User: The target is a DUF192 domain-containing protein from a Microthrixaceae bacterium.

Target sequence: MAWLTRGGEVLASAEVALSRSERRKGLIGRTSLDGVFILEAKSVHTFGVRFPIDVAFCDSTGVVVRIVSMPRNRVCLPVWSAKTAIEAPQGAFHEWSLSEGDQLEIR

Starting nanobody, numbered sequentially: DVQLVESGGGVVQPGGSLRLSCVASGYTFSFLLMGWYRQAPGKEREKVAHISSGGRTNYADSAKGRFTISRDESKNTVYLQMNSLRPEDTAAYYCRAVQTFSFKEYWGQGTLVTVSS

Here is the predicted structure of the unmutated complex.
Amino acid sequence: MAWLTRGGEVLASAEVALSRSERRKGLIGRTSLDGVFILEAKSVHTFGVRFPIDVAFCDSTGVVVRIVSMPRNRVCLPVWSAKTAIEAPQGAFHEWSLSEGDQLEIR
Amino acid sequence: DVQLVESGGGVVQPGGSLRLSCVASGYTFSFLLMGWYRQAPGKEREKVAHISSGGRTNYADSAKGRFTISRDESKNTVYLQMNSLRPEDTAAYYCRAVQTFSFKEYWGQGTLVTVSS
Repeated sequence: MAWLTRGGEVLASAEVALSRSERRKGLIGRTSLDGVFILEAKSVHTFGVRFPIDVAFCDSTGVVVRIVSMPRNRVCLPVWSAKTAIEAPQGAFHEWSLSEGDQLEIR
Repeated sequence: DVQLVESGGGVVQPGGSLRLSCVASGYTFSFLLMGWYRQAPGKEREKVAHISSGGRTNYADSAKGRFTISRDESKNTVYLQMNSLRPEDTAAYYCRAVQTFSFKEYWGQGTLVTVSS
């Protein structure tokens, strides 16, 4: 079990895509997500995803560079400074007051 | 500066066992994919096993049932227990690690495993 943290505090459990097939599959076919899903990406899509998500894009050091809301059946514009995408159920980032510039960790 | 140092290679008879170790240094990884690849002479490098910081494992078909990957987070070390070794397991074994957020890859220098009578 991996954990997404900020300043040492746990925000959510984290599932990390560790292979190309896991990156391609993403959240396709799932009806819910209990924590966050993390993958190497500059863009994400929601085709095949059955619920709306929010996405935080981070640079190579874990700093949030953009947060987007993603309805189903959409593709976001690429975030070229990003190395990592963090997908969460809609509203989770708001609950944590996540902002651009926040430093995140994965433990 | 991340460094991976493998150890535990050697010469064993068929049916024998070896335990490989890979120690990561340079900074602490709380979220690093680590794993083992091997390359026999004249062949392409192939995955043997990997383990995530969360403990999720993945094995090549050739390793299932004989090899076990494990991780000691307190020591930044990953292990490969190799049992029931066969001559076709003879190869250089390399440790691989993937850094969180950057997904940058690091490789060790390798440790030689020879399985022969």

Model: The structures here are models, and every effect on binding is a prediction drawn from them, not a measurement.

User: What does Phe103Lys do in the nanobody's CDR3?

Model: Computed binding goes down sharply. In the starting design, Phe103 rests against the target's Leu39 and Glu40, and with lysine the model finds no reliable binding mode. A positive charge might seem to suit Glu40, but it apparently cannot replace a broad, nonpolar ring. The starting design remains the incumbent.

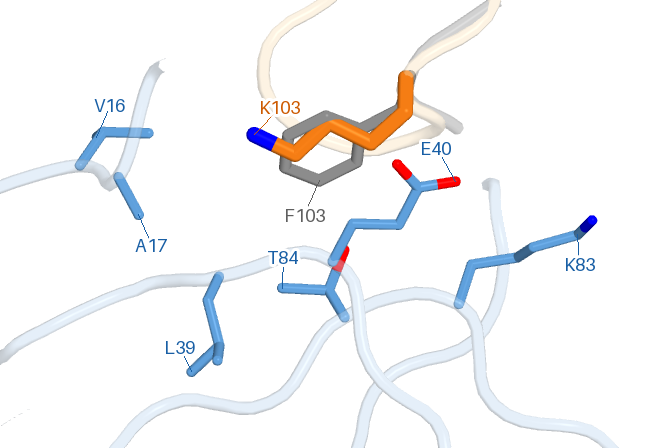
Phe103Lys is overlaid on the earlier pose near target Leu39 and Glu40, with the old side chain gray, the new one orange and target residues blue. In every panel, a dashed line is a polar contact in that particular model; some don't hold up in repeat predictions, and the text doesn't count them.

User: What about Ser30Arg in CDR1 together with Phe103Val?

Model: The pair underperforms badly in silico and is dropped. Ser30 hydrogen-bonds to the backbone of target Ile106 in the incumbent, while the variant has no trustworthy pose to compare. Valine is nonpolar but may be too short to cover Leu39, although this design cannot separate the two mutations.

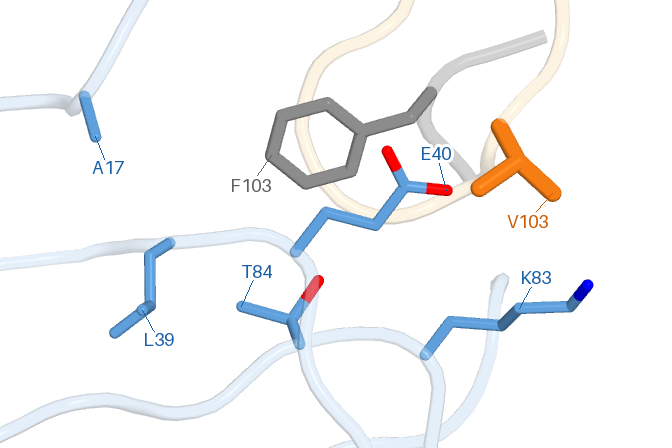
Phe103Val is shown on the earlier pose beside target Leu39, Glu40 and Thr84.

User: And Phe103Gln alone?

Model: Predicted binding falls a long way, so the incumbent stays. The ring's contact with target Leu39 and Glu40 gives way to an uncertain placement of the whole nanobody. Glutamine has length but no aromatic face, which suggests that lysine's charge is not the only difficulty here.

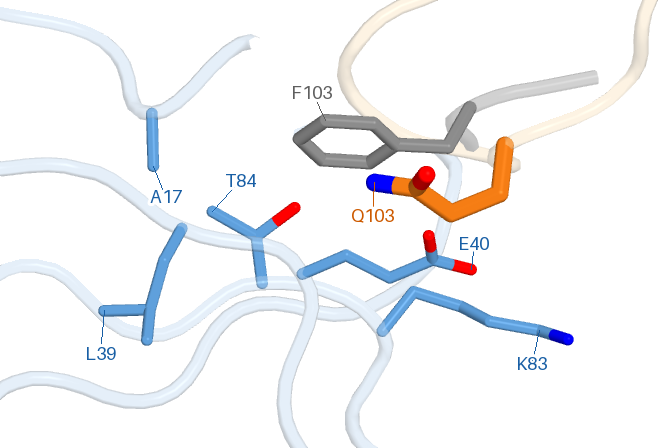
Phe103Gln is superimposed on the earlier pose, near target Leu39, Glu40 and Lys83.

User: How does Gly54Asn in CDR2 fare with Thr100Gln in CDR3?

Model: This design outperforms the incumbent in silico and replaces it, so both mutations carry forward. Thr100 only grazes the target's Ser60 and Ile106, whereas the longer Gln100 lies against Ile106 and hydrogen-bonds to its backbone. Position 54 trades a backbone-to-backbone hydrogen bond with target Met1 for packing against that residue, and the nanobody's Phe29 gains contact with target Glu105. An amide that reaches the target backbone is a plausible benefit, but neither mutation can take the credit alone.

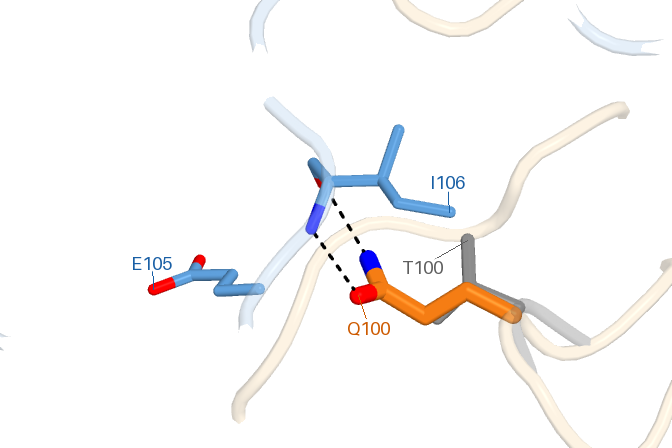
Thr100Gln is shown with target Glu105 and Ile106.

User: What happens with Phe29Trp in CDR1 plus Phe101Met in CDR3?

Model: Computed binding drops steeply, and neither is kept. In the incumbent, Phe29 touches target Glu105, and Phe101 nestles among target Cys58, Ser60, Thr61, Gly62, Thr84, Leu104, Glu105 and Ile106, with its backbone hydrogen-bonded to Thr84. The variant cannot be placed with confidence. Flexible methionine may fill that pocket poorly, or bulky tryptophan may disturb CDR1, or both.

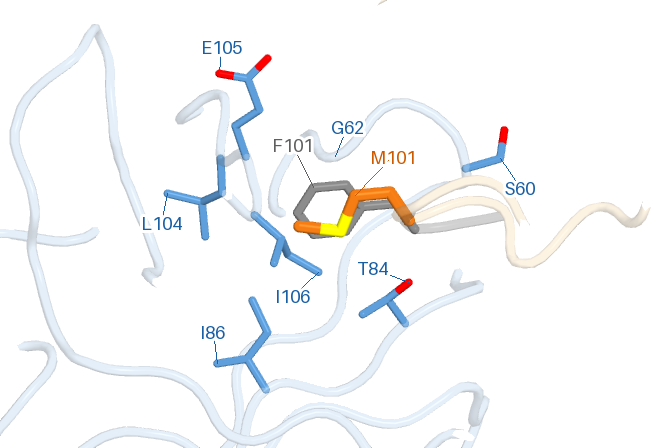
Phe101Met is shown among target Ser60, Gly62, Thr84, Leu104 and Ile106.

User: What if Phe101Ser is combined with Ser102Gly?

Model: The result is far below the incumbent in silico, so both are discarded. No dependable pose survives to show what replaces the ring's extensive packing. Serine would leave much of the pocket empty, and glycine could loosen the loop where it meets target Ser60, but their effects are entangled.

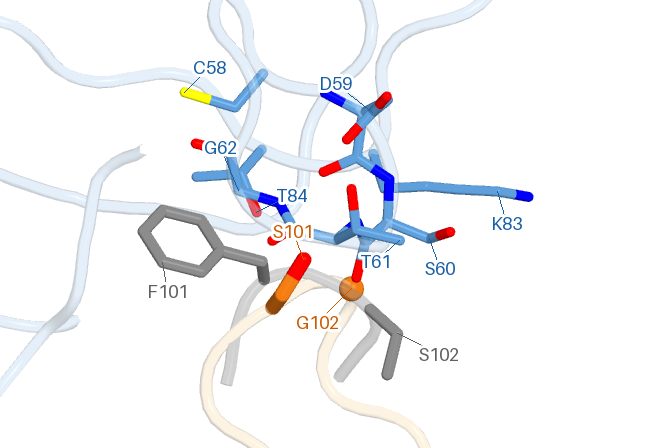
Phe101Ser and Ser102Gly are overlaid on the earlier pose near target Cys58, Ser60, Thr61 and Thr84.

User: How about Phe101Tyr?

Model: It underperforms by a wide margin in silico and is set aside. Phenylalanine sits between the target's Ser60 loop and its Leu104 to Ile106 stretch, but with tyrosine the model settles on no convincing arrangement. Only a hydroxyl has been added, so the pocket probably lacks either room or a hydrogen-bonding partner for it.

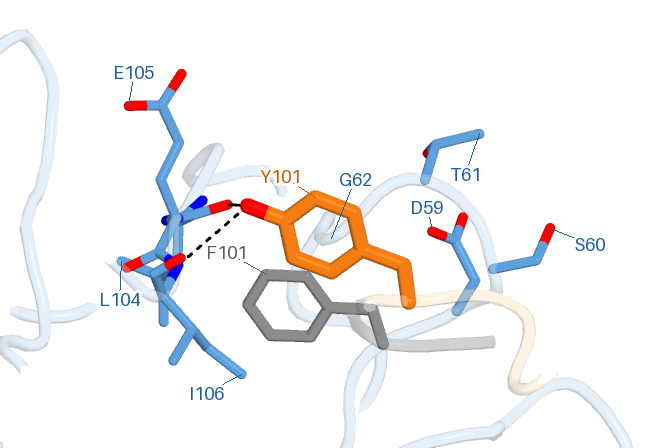
Phe101Tyr is shown with target Ser60, Thr61, Gly62, Leu104 and Ile106.

User: What does Phe103Ser do?

Model: Computed binding goes down heavily, leaving the incumbent in place. Phe103 now covers target Val16 as well as Leu39 and Glu40, and the serine variant has no reliable pose. A small polar side chain would leave that valine and leucine uncovered, which likely contributes to the loss.

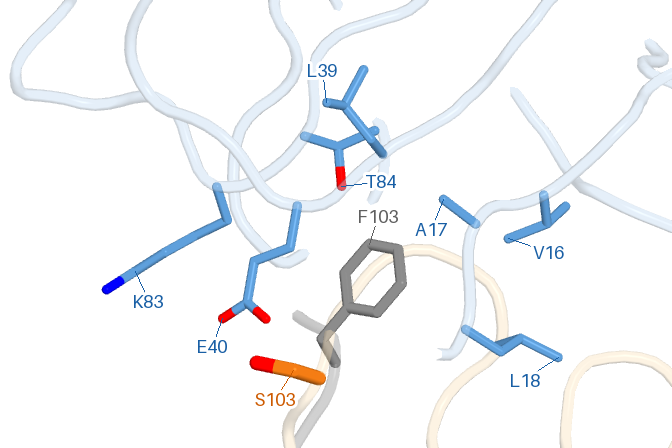
Phe103Ser is placed on the earlier pose beside target Val16, Leu39 and Glu40.

User: And Phe101Ser with Ser102 left as it is?

Model: This too is a large predicted loss, and it is not kept. The close fit of Phe101 against target Cys58, Leu104, Ile106 and their neighbors gives way to an uncertain complex. Swapping the ring for serine is therefore enough to do the damage without Ser102Gly.

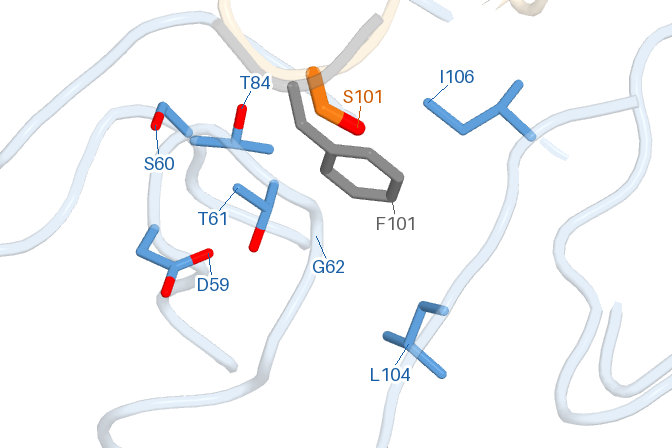
Phe101Ser is overlaid on the earlier pose among target Ser60, Thr84, Leu104 and Ile106.

User: What comes of Leu32Ser in CDR1?

Model: The design strongly underperforms in silico, so leucine stays. Leu32 lies against the target's Val16, Leu18 and Ile106, all nonpolar, and with serine the binding mode is unresolved. The leucine may matter for covering that surface, for holding CDR1 in shape, or for both.

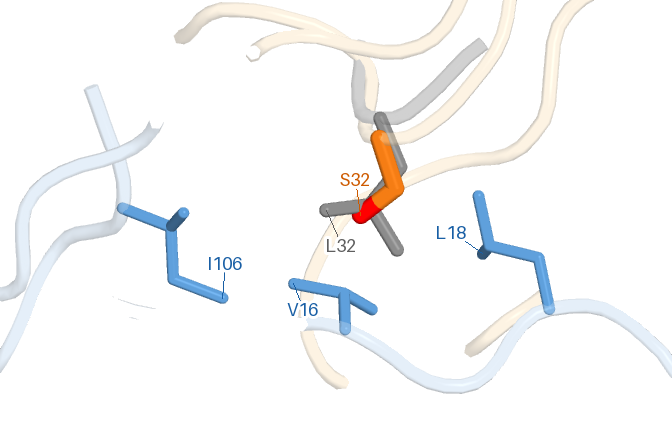
Leu32Ser is shown with target Val16, Leu18 and Ile106.

User: How does Ser30Arg do on its own?

Model: Computed binding goes up, making this the new incumbent. Ser30 by now only brushes target Ile106, whereas arginine's long, positively charged side chain forms a salt bridge with target Glu105.

Other contacts shift too. The nanobody's Phe31 takes over from Phe29 against Glu105, His50 meets target Leu18, and Ser52 meets target Ala2. Leu32 leaves Val16 and Leu18, so those contacts alone may not explain its importance. The gain also points to Phe103Val as the likely problem in the earlier pair, though the background has since changed.

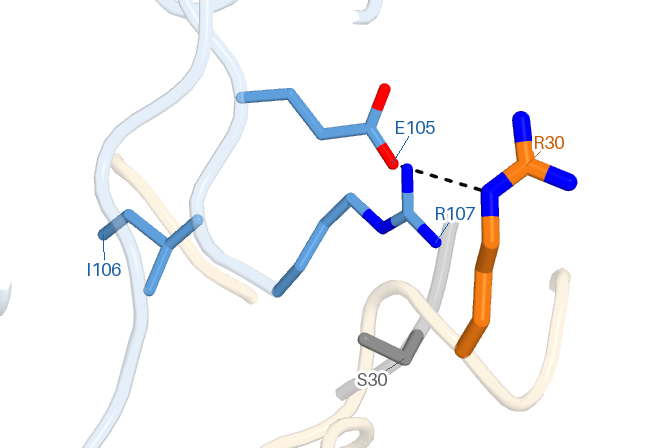
Ser30Arg is shown beside target Glu105, Ile106 and Arg107.

User: What about Ser52Phe in CDR2?

Model: It outperforms the incumbent in silico and is carried forward. Serine touches only target Ala2, while phenylalanine spreads across Met1, Ala2 and Val16. These side chains are all nonpolar, so the ring probably helps by burying surface that serine cannot reach.

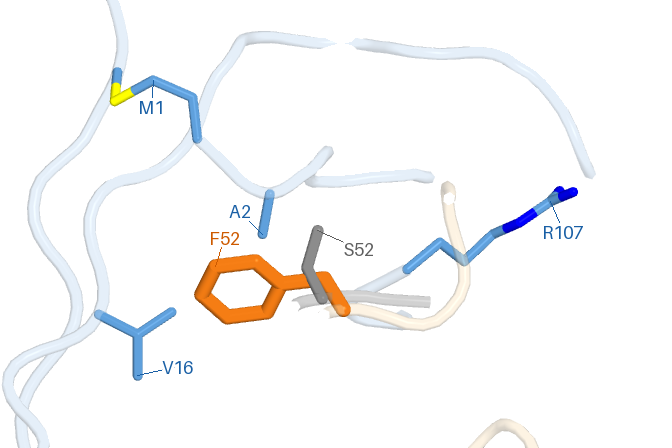
Ser52Phe is shown with target Met1, Ala2 and Val16.

User: What is the effect of Phe101Pro?

Model: Predicted binding is much weaker, and the incumbent holds. Phe101 still fills its pocket and makes its backbone hydrogen bond to target Thr84, but the proline variant yields no credible pose. Proline's small ring is unlikely to reach as far, and it also constrains the backbone and removes its NH group.

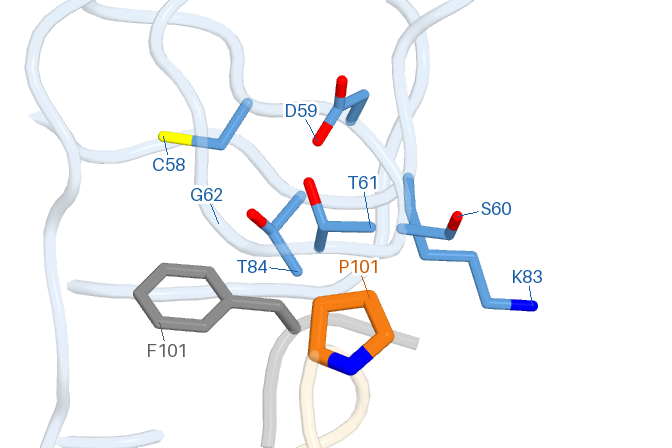
Phe101Pro is superimposed on the earlier pose near target Cys58, Ser60 and Thr84.

User: How does Phe103Ser fare in the current background?

Model: Again computed binding goes down sharply, and phenylalanine is retained. The ring now touches target Thr84 along with Val16, Leu39 and Glu40, while the serine version cannot be positioned reliably. The gains in CDR1 and CDR2 evidently do not make up for removing it.

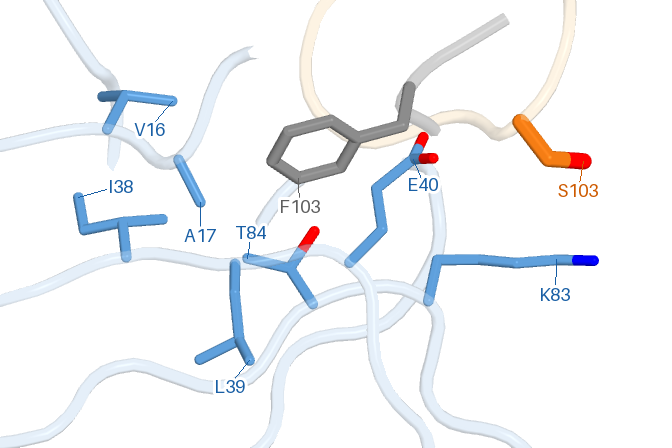
Phe103Ser is overlaid on the earlier pose with target Val16, Leu39, Glu40 and Thr84.

User: What about Phe101His?

Model: It underperforms markedly in silico and is not adopted. Histidine keeps contact with target Ser60, Thr61, Gly62 and Ile106, and adds a hydrogen bond to the backbone of Leu104. However, it loses phenylalanine's packing against Cys58, Thr84, Leu104 and Glu105, as well as the backbone hydrogen bond to Thr84. The nanobody's Ser102 also stops packing against Ser60. The smaller, more polar ring seems to fill the pocket too incompletely for one new hydrogen bond to compensate.

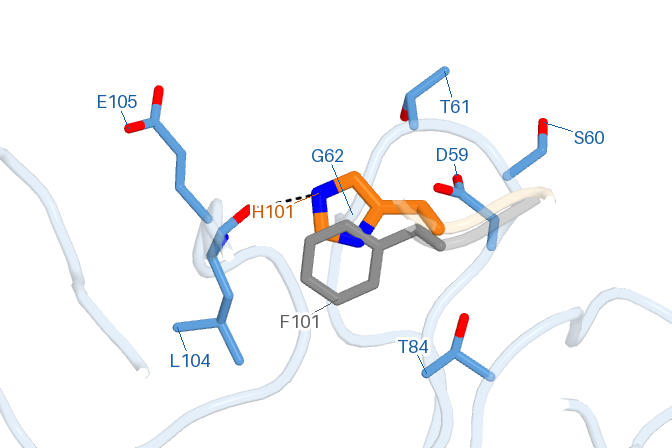
Phe101His is shown among target Ser60, Thr61, Gly62, Thr84 and Leu104.

User: And Phe31Ile in CDR1?

Model: Computed binding goes down a great deal, so Phe31 stays. Its ring lies against target Glu105, whereas isoleucine makes no consistent contact with the target. The nanobody's Leu32 gains packing on Ile106, but Arg30 loses its salt bridge to Glu105, His50 leaves Leu18, and Phe52 leaves Met1. Such scattered losses suggest that the flat ring helps set the position of CDR1 and its neighbors in a way that branched isoleucine does not.

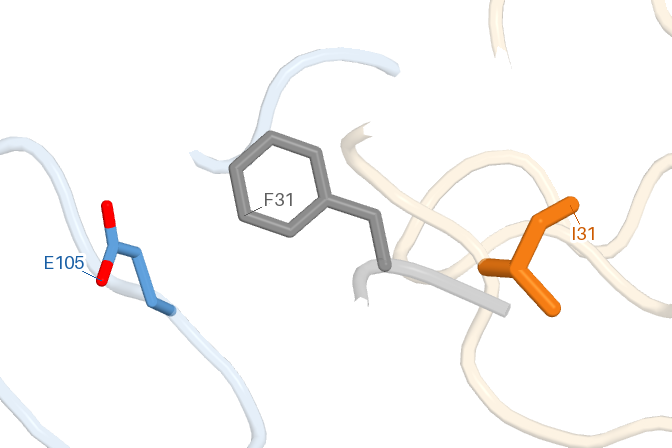
Phe31Ile is shown beside target Glu105.

User: Which design comes out best overall?

Model: The one carrying Ser30Arg, Ser52Phe, Gly54Asn and Thr100Gln. It far outperforms the starting nanobody in silico, and its interface is predicted with confidence.

Its sequence is: DVQLVESGGGVVQPGGSLRLSCVASGYTFRFLLMGWYRQAPGKEREKVAHIFSNGRTNYADSAKGRFTISRDESKNTVYLQMNSLRPEDTAAYYCRAVQQFSFKEYWGQGTLVTVSS

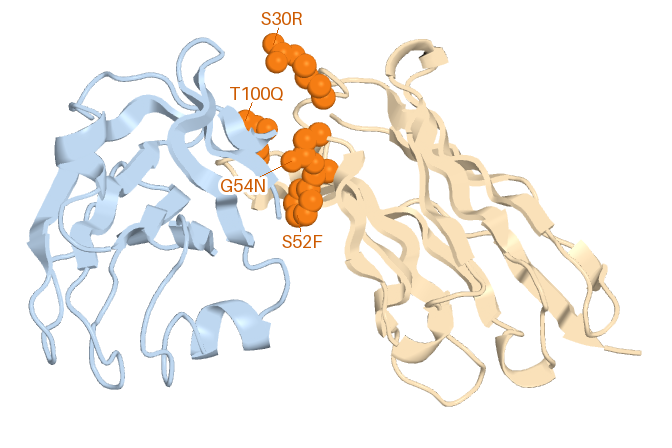
The whole complex is shown with the target pale blue, the nanobody pale orange and the side chains that differ from the start as orange spheres.

User: So what does this target want from a binder?

Model: Above all, the predictions favor two phenylalanines in CDR3. Phe101 fills the pocket lined by target Cys58, Ser60 to Gly62, Thr84 and Leu104 to Ile106, while Phe103 covers Val16, Leu39, Glu40 and Thr84.

Around them, the models favor a long, positive side chain at nanobody position 30 to pair with target Glu105, an aromatic ring at 31 beside it, leucine at 32, and a large nonpolar ring at 52 over target Met1, Ala2 and Val16. The amides at 54 and 100 are favored as a pair. In the best design, Asn54 hydrogen-bonds to the backbone of target Met1 and Arg107, and Gln100 to that of Ile106. The nanobody's Leu33, His50 and Val98 also gather around target Leu18, though none of them is varied here.

The predictions argue against serine at 32, isoleucine at 31, and smaller or more polar replacements at 101 and 103. At 101, even tyrosine and histidine bring large computed losses, so the preference appears to be for phenylalanine's particular size and nonpolar face.